Biochemist: What is the target, and where does the binder sit?

Structural biologist: It is a Rieske (2Fe-2S) protein from Cytophagaceae. Our nanobody sits at a site formed mostly by loops, with some strand alongside. All structures and outcomes here come from a prediction model, and none has been tested experimentally.

Biochemist: Here are the sequences, each numbered consecutively rather than by an antibody scheme.

Target: MDRQEFLKTCGMACIAGLGVASLLQSCTSSQYVTKSEIEGEYLKVLLTEFSANKKYVLVRAEQLNFPIYLYQVTPTEYSAVWMECTHQGAELSAHGEVLTCPAHGSEFDKTGQVMQGPAQSNLRKFKTKTDSQYVLIHLS

Starting nanobody: DVQLVESGGGLVQPGGSLRLSCAASESILAFFPMAWYRQGPGEQRELVAVIKSRDTTKYADSVKGRFTISRDNAKNMVYLLMSNLRPEDTAVYYCNRYSGGPWGQGTQVTVSS

Predicted structure:
Amino acid sequence: MDRQEFLKTCGMACIAGLGVASLLQSCTSSQYVTKSEIEGEYLKVLLTEFSANKKYVLVRAEQLNFPIYLYQVTPTEYSAVWMECTHQGAELSAHGEVLTCPAHGSEFDKTGQVMQGPAQSNLRKFKTKTDSQYVLIHLS
Amino acid sequence: DVQLVESGGGLVQPGGSLRLSCAASESILAFFPMAWYRQGPGEQRELVAVIKSRDTTKYADSVKGRFTISRDNAKNMVYLLMSNLRPEDTAVYYCNRYSGGPWGQGTQVTVSS
């Protein structure tokens, strides 16, 4: 299960990193956005989700079929990729700037480009823009 | 304002087959789990099948092995292939987002000899 693999990976990283989970309290919740909303064809994510120490988030608003991996390239430039593996449709796991498929080991980079098969196509990408408060992901 | 239009219902004999179609007015629905529900005479609406992706589906126990949910995102369509139909499958069938939303008119399926 890709969600369980994500949680196990995050838990292992928290334990291995500092040995005290309380010092890494962000580990269990740091990747997923807790509040996001869809308005029209746009999924809105607060700009405050990002910081010097948090360059990507996972978004699953309104029970989207798959999460969206949203990476901050610059304060005004974002990369948004659909976390459905292009090989056979398994949900990907994020490990920093690498997205991995638990089914057959495909790997993708932070912009959705395939790095390792058996997947042969890049991930679906969404257009993004920003306003004063949000990154707006165009679900198209 | 998403509209869902169900079609493909009709009168069929026990053991027969039907394919229901659900046309969505907006492509945004391709990103959400979709579901078929049904409501029999005097009954509450119940979940029949859910599809998240091609390989991620779930079925009510009463239809498992007989019904197949599928989707074609390029056409904004969701389908329910119903096989080996029984009289107790008689109902108005509705599609919707699994998370809920406005209901369409539904499509009547009647299984009778």

What does Phe31Tyr + Ser53Ile do to the nanobody?

Structural biologist: In CDR1, Phe31 hydrogen-bonds through its backbone to target Asn65 and lies against Trp82, Arg124, Phe126, Leu139 and Ser140. Ser53, in CDR2, touches target Phe66. The mutant is disfavored by the calculation and has no reliable pose. Either enlarged side chain might crowd the interface.

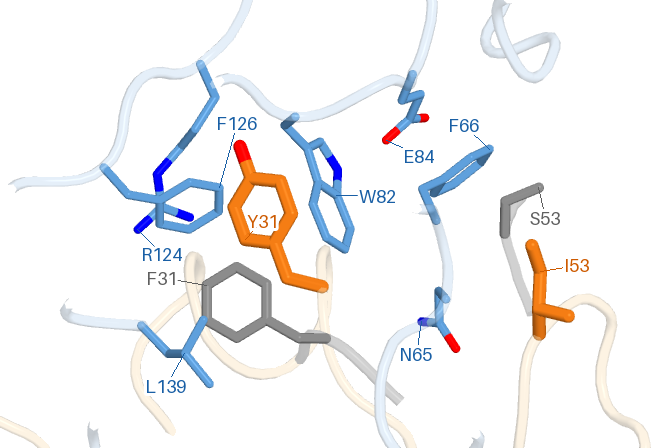
Phe31Tyr + Ser53Ile near target Asn65, Phe66 and Trp82, with old side chains gray, new ones orange and target residues blue. Throughout, dashed lines are the polar contacts of just the one model drawn; only those that persist from model to model count as bonds in the text.

Biochemist: What about Pro33Ile + Ser99Leu?

Structural biologist: Pro33 in CDR1 rests on target Asn65, while Ser99 in CDR3 grazes Gln63. Predicted binding is improved, making this the incumbent. Ile33 forms a backbone-to-backbone hydrogen bond with target Gln63 and packs along Gln63, Leu64 and Asn65. Leu99 meets target Glu62, and its backbone bonds to Gln63. The pose shifts: binder Phe32 trades Glu62 for Gln63, and binder Ile28 leaves Leu139. Replacing proline frees a backbone NH, which may help, though both mutations could contribute.

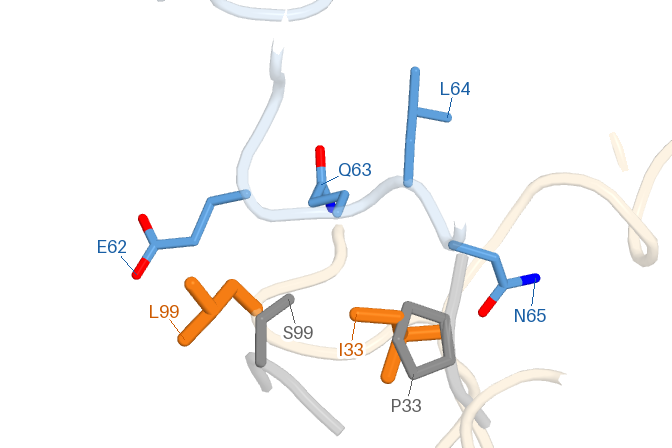
Pro33Ile + Ser99Leu beside target Glu62 through Asn65.

Biochemist: And Phe31Trp + Arg97Tyr on that background?

Structural biologist: Phe31 still occupies the patch around target Trp82, and Arg97 in CDR3 only brushes target Gln63. This mutant underperforms in silico. Trp31 keeps the same contacts except Ser140, and Tyr97 remains marginal. The larger ring finds no new partners, but the contacts do little to explain the decline.

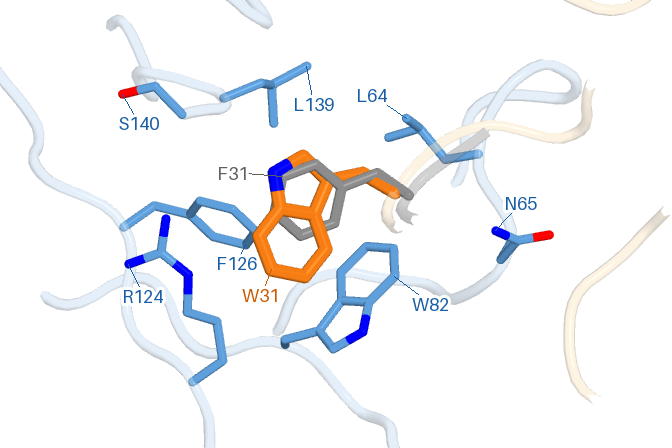
Phe31Trp among target Asn65, Trp82, Arg124 and Phe126.

Biochemist: What happens with Ile33Pro alone?

Structural biologist: Ile33 lines the target from Gln63 to Asn65 and makes that backbone bond. Predicted binding is sharply reduced, with no dependable pose. So Leu99 cannot sustain the gain by itself. Proline probably sacrifices both the hydrogen bond and some packing.

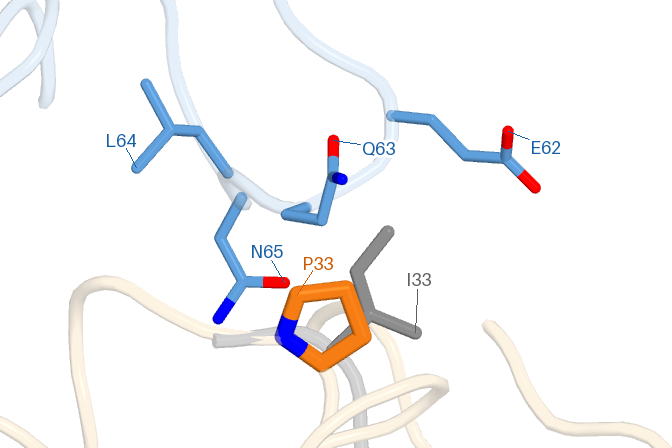
Ile33Pro beside target Gln63, Leu64 and Asn65.

Biochemist: How does Ile33His + Leu99Val fare?

Structural biologist: Ile33 and Leu99 together cover target Glu62 through Asn65. By the model, the mutant is less likely to bind, and its placement is uncertain. Histidine is flatter and more polar than isoleucine, and valine is shorter than leucine, so either could loosen the fit.

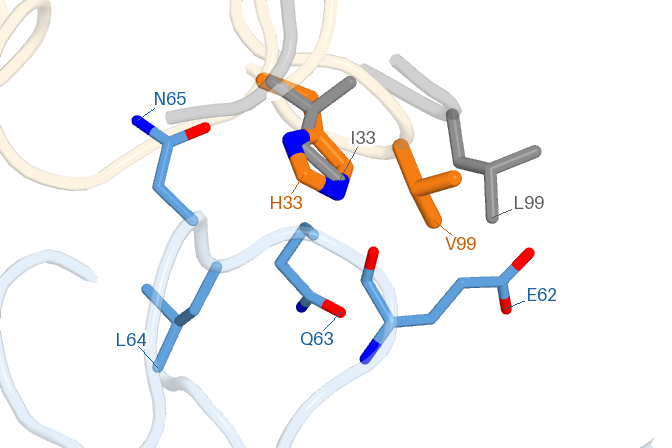
Ile33His + Leu99Val along target Glu62 through Asn65.

Biochemist: Suppose we take Tyr98Phe + Leu99Ile in CDR3.

Structural biologist: Both original residues bond to target Gln63 through their backbones, and Leu99 also leans on Glu62. The pair is predicted to be harmful, and no convincing pose emerges. These are conservative changes, but moving the branch closer to the backbone at 99, or dropping the hydroxyl at 98, might disturb the loop.

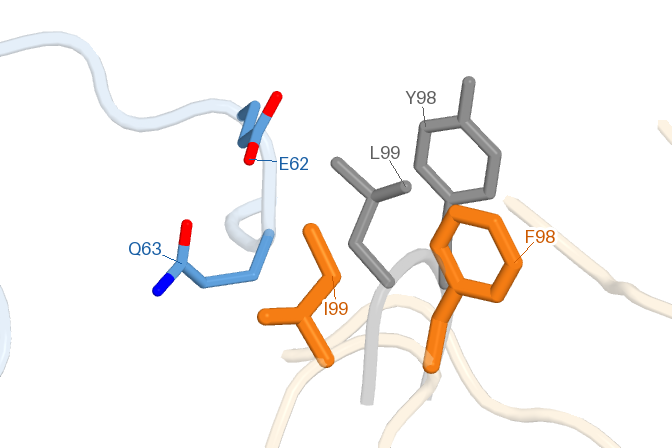
Tyr98Phe + Leu99Ile near target Glu62 and Gln63.

Biochemist: What does Phe32Val do?

Structural biologist: Phe32 packs against target Ile38, Gln63 and Leu64, with a backbone bond to Asn65. The calculation strongly disfavors valine and cannot place the binder with confidence. Valine is hydrophobic too, but probably too short to fill the ring's space.

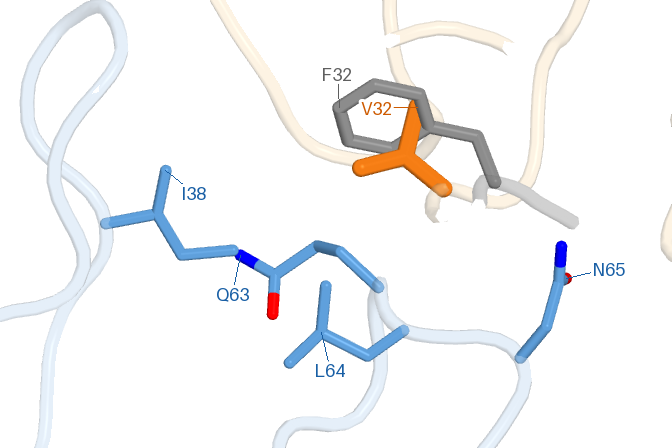
Phe32Val near target Ile38, Gln63, Leu64 and Asn65.

Biochemist: And Ile33Leu + Arg97Glu?

Structural biologist: Ile33 follows the target's Gln63 loop, which Arg97 scarcely reaches. The mutant badly underperforms in silico and lacks a trustworthy pose. Leucine branches differently and may fit less well, while glutamate could be repelled by target Glu62, arginine's salt-bridge partner in the starting design. The two effects cannot be separated.

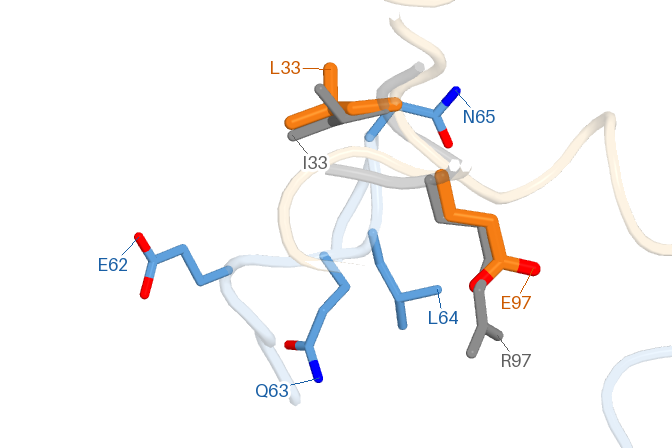
Ile33Leu + Arg97Glu beside target Glu62 through Asn65.

Biochemist: What about Ile33Thr + Arg54Gly?

Structural biologist: Ile33 packs on target Gln63 through Asn65, and Arg54 in CDR2 touches target Gly89. Predicted binding is reduced, and the pose is unresolved. Threonine keeps the branching but is smaller and polar, while glycine removes a side chain and adds flexibility. Either might be responsible.

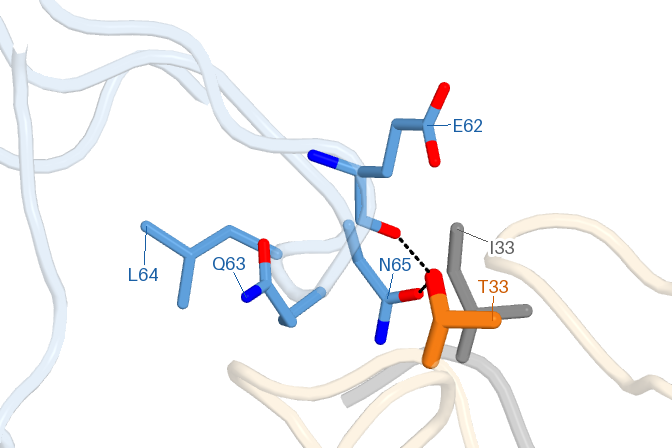
Ile33Thr beside target Gln63, Leu64 and Asn65.

Biochemist: How about Ile33Pro + Gly100Ser?

Structural biologist: Ile33 has its backbone bond to target Gln63, whereas Gly100 in CDR3 makes only glancing contact there. The combination is predicted to be very harmful, with no settled pose. Proline alone behaves similarly, so we learn little about serine except that it offers no rescue.

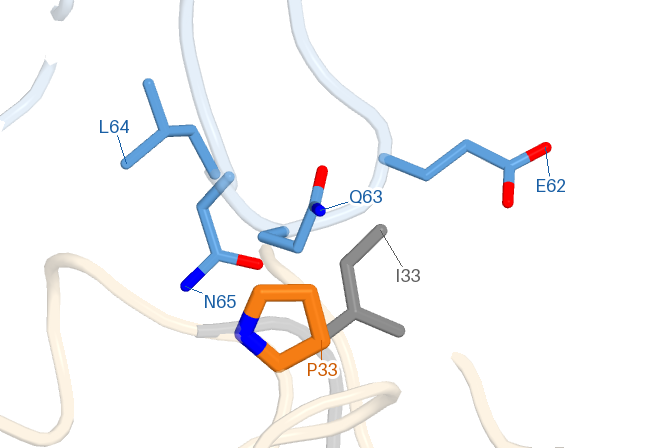
Ile33Pro against target Glu62 through Asn65.

Biochemist: What is the effect of Phe32Ser + Lys52Gly?

Structural biologist: Phe32 sits against target Ile38, Gln63 and Leu64, and Lys52 in CDR2 just skims Asn65. This mutant is far less likely to bind, by the model, and has no credible pose. Given the valine result, losing the ring could be enough, though glycine may add to the cost.

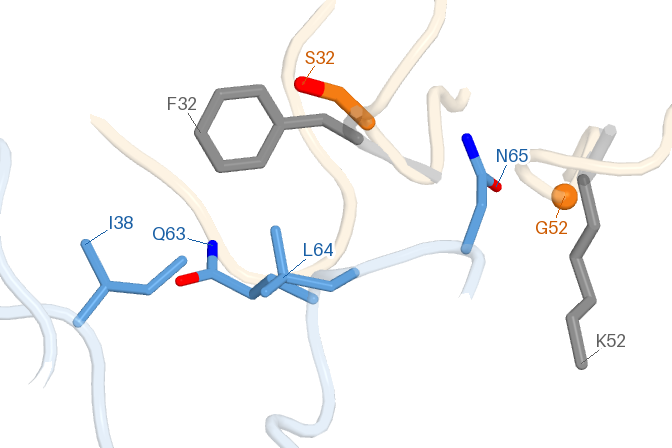
Phe32Ser + Lys52Gly laid onto the earlier design's pose, near target Ile38, Leu64 and Asn65.

Biochemist: And Ser53Ala?

Structural biologist: Ser53 touches target Asn65 and Phe66, bonding to Asn65 through its backbone. Alanine is favored by the calculation and joins the incumbent. It keeps the same contacts, so they don't explain the gain. Perhaps a methyl group is easier to bury beside Phe66 than a hydroxyl.

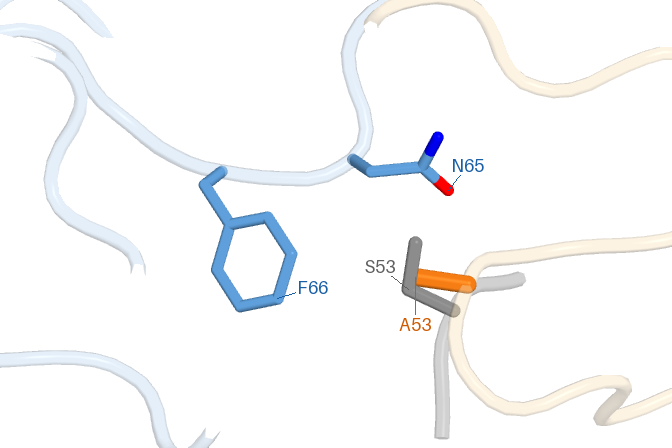
Ser53Ala beside target Asn65 and Phe66.

Biochemist: With Ala53 in place, what does Phe32Val do?

Structural biologist: Phe32 now reaches target Leu139 as well as Ile38, Gln63 and Leu64, and still bonds to Asn65. Predicted binding is greatly reduced, and the pose is again unreliable. The same result on two backgrounds suggests that this hydrophobic patch needs a large side chain.

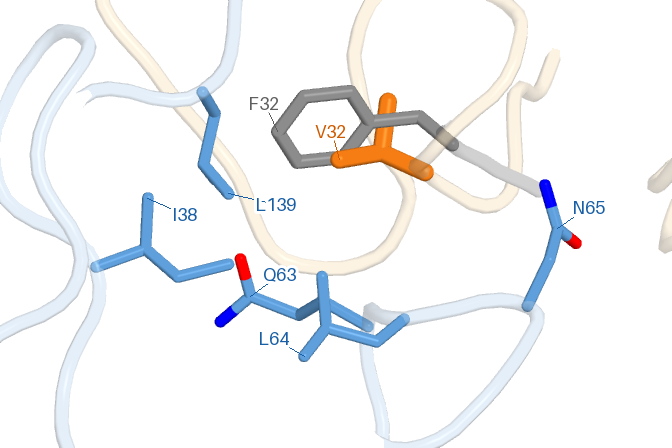
Phe32Val near target Ile38, Leu64 and Leu139.

Biochemist: What about Ala30Arg + Phe31Val?

Structural biologist: Ala30 in CDR1 lightly touches target Asn65 and Trp82. Phe31 bonds to Asn65 and spreads over Trp82, Arg124, Phe126, Leu139 and Ser140. The mutant outperforms the incumbent in silico and replaces it. Val31 keeps the backbone bonds but packs only on Trp82 and Phe126. Arg30 adds a backbone bond to Asn65, although its charge lies close to the likewise positive target Arg124. Elsewhere, binder Arg97 gains a hydrogen bond to the backbone of target Gly40, and binder Tyr98 loses its bond to Gln63. A smaller residue at 31 may let CDR1 settle better, but neither mutation can be credited alone.

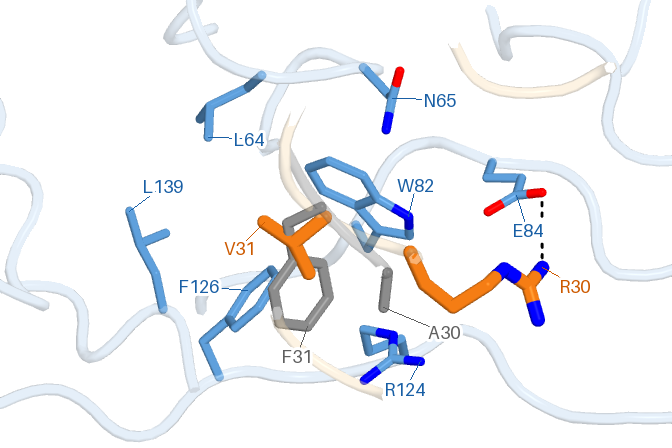
Ala30Arg + Phe31Val near target Asn65, Trp82, Arg124 and Phe126.

Biochemist: And Tyr98Arg?

Structural biologist: Tyr98 now only fringes target Glu62 and Gln63. Arginine is predicted to be harmful. It brushes Gln63 without forming a salt bridge to Glu62, and binder Arg97 loses its bond to target Gly40. Tyrosine may help by holding CDR3 in shape.

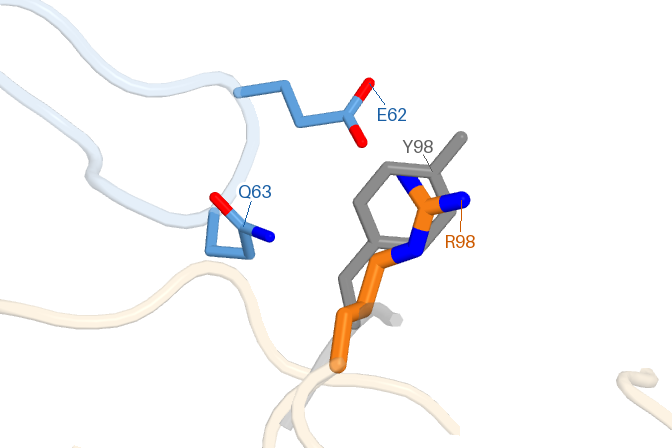
Tyr98Arg near target Glu62 and Gln63.

Biochemist: Which design comes out best overall?

Structural biologist: The one carrying Ala30Arg + Phe31Val + Pro33Ile + Ser53Ala + Ser99Leu. Its predicted binding is much improved over the start, and its interface is modelled with confidence. At the edges, binder Glu26 forms a salt bridge with target Arg124, and binder Arg54 bonds to the backbone of target Gln88.

Final nanobody: DVQLVESGGGLVQPGGSLRLSCAASESILRVFIMAWYRQGPGEQRELVAVIKARDTTKYADSVKGRFTISRDNAKNMVYLLMSNLRPEDTAVYYCNRYLGGPWGQGTQVTVSS

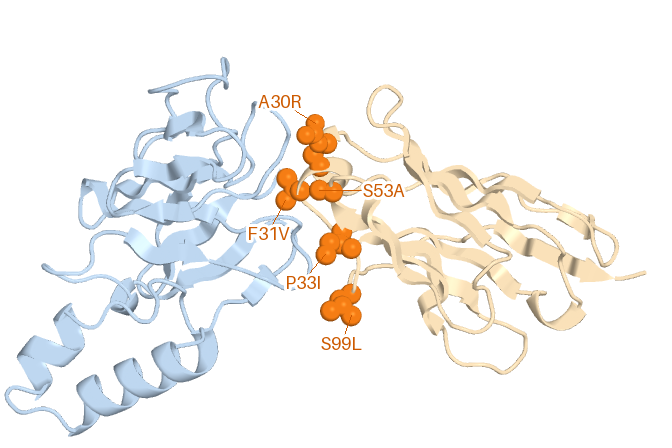
The final complex, with the target pale blue, the binder pale orange and side chains that differ from the start as orange spheres.

Biochemist: So what does this target want from a binder?

Structural biologist: The predictions favor a backbone that hydrogen-bonds along the target's Glu62 to Phe66 loop, with binder positions 30, 31, 32 and 53 engaging Asn65, and 33 engaging Gln63. They favor a large hydrophobic ring at 32, against target Leu64 and Leu139, and isoleucine at 33. Position 31 can be as small as valine against target Trp82 and Phe126, at least alongside Arg30. Alanine suits 53, and the favored CDR3 keeps Arg97, Tyr98 and Leu99. The clearest things to avoid are shrinking 32 and putting proline at 33, followed by arginine at 98. Larger rings at 31, other replacements at 33 and a negative charge at 97 also look unfavorable, though each appears only in combination.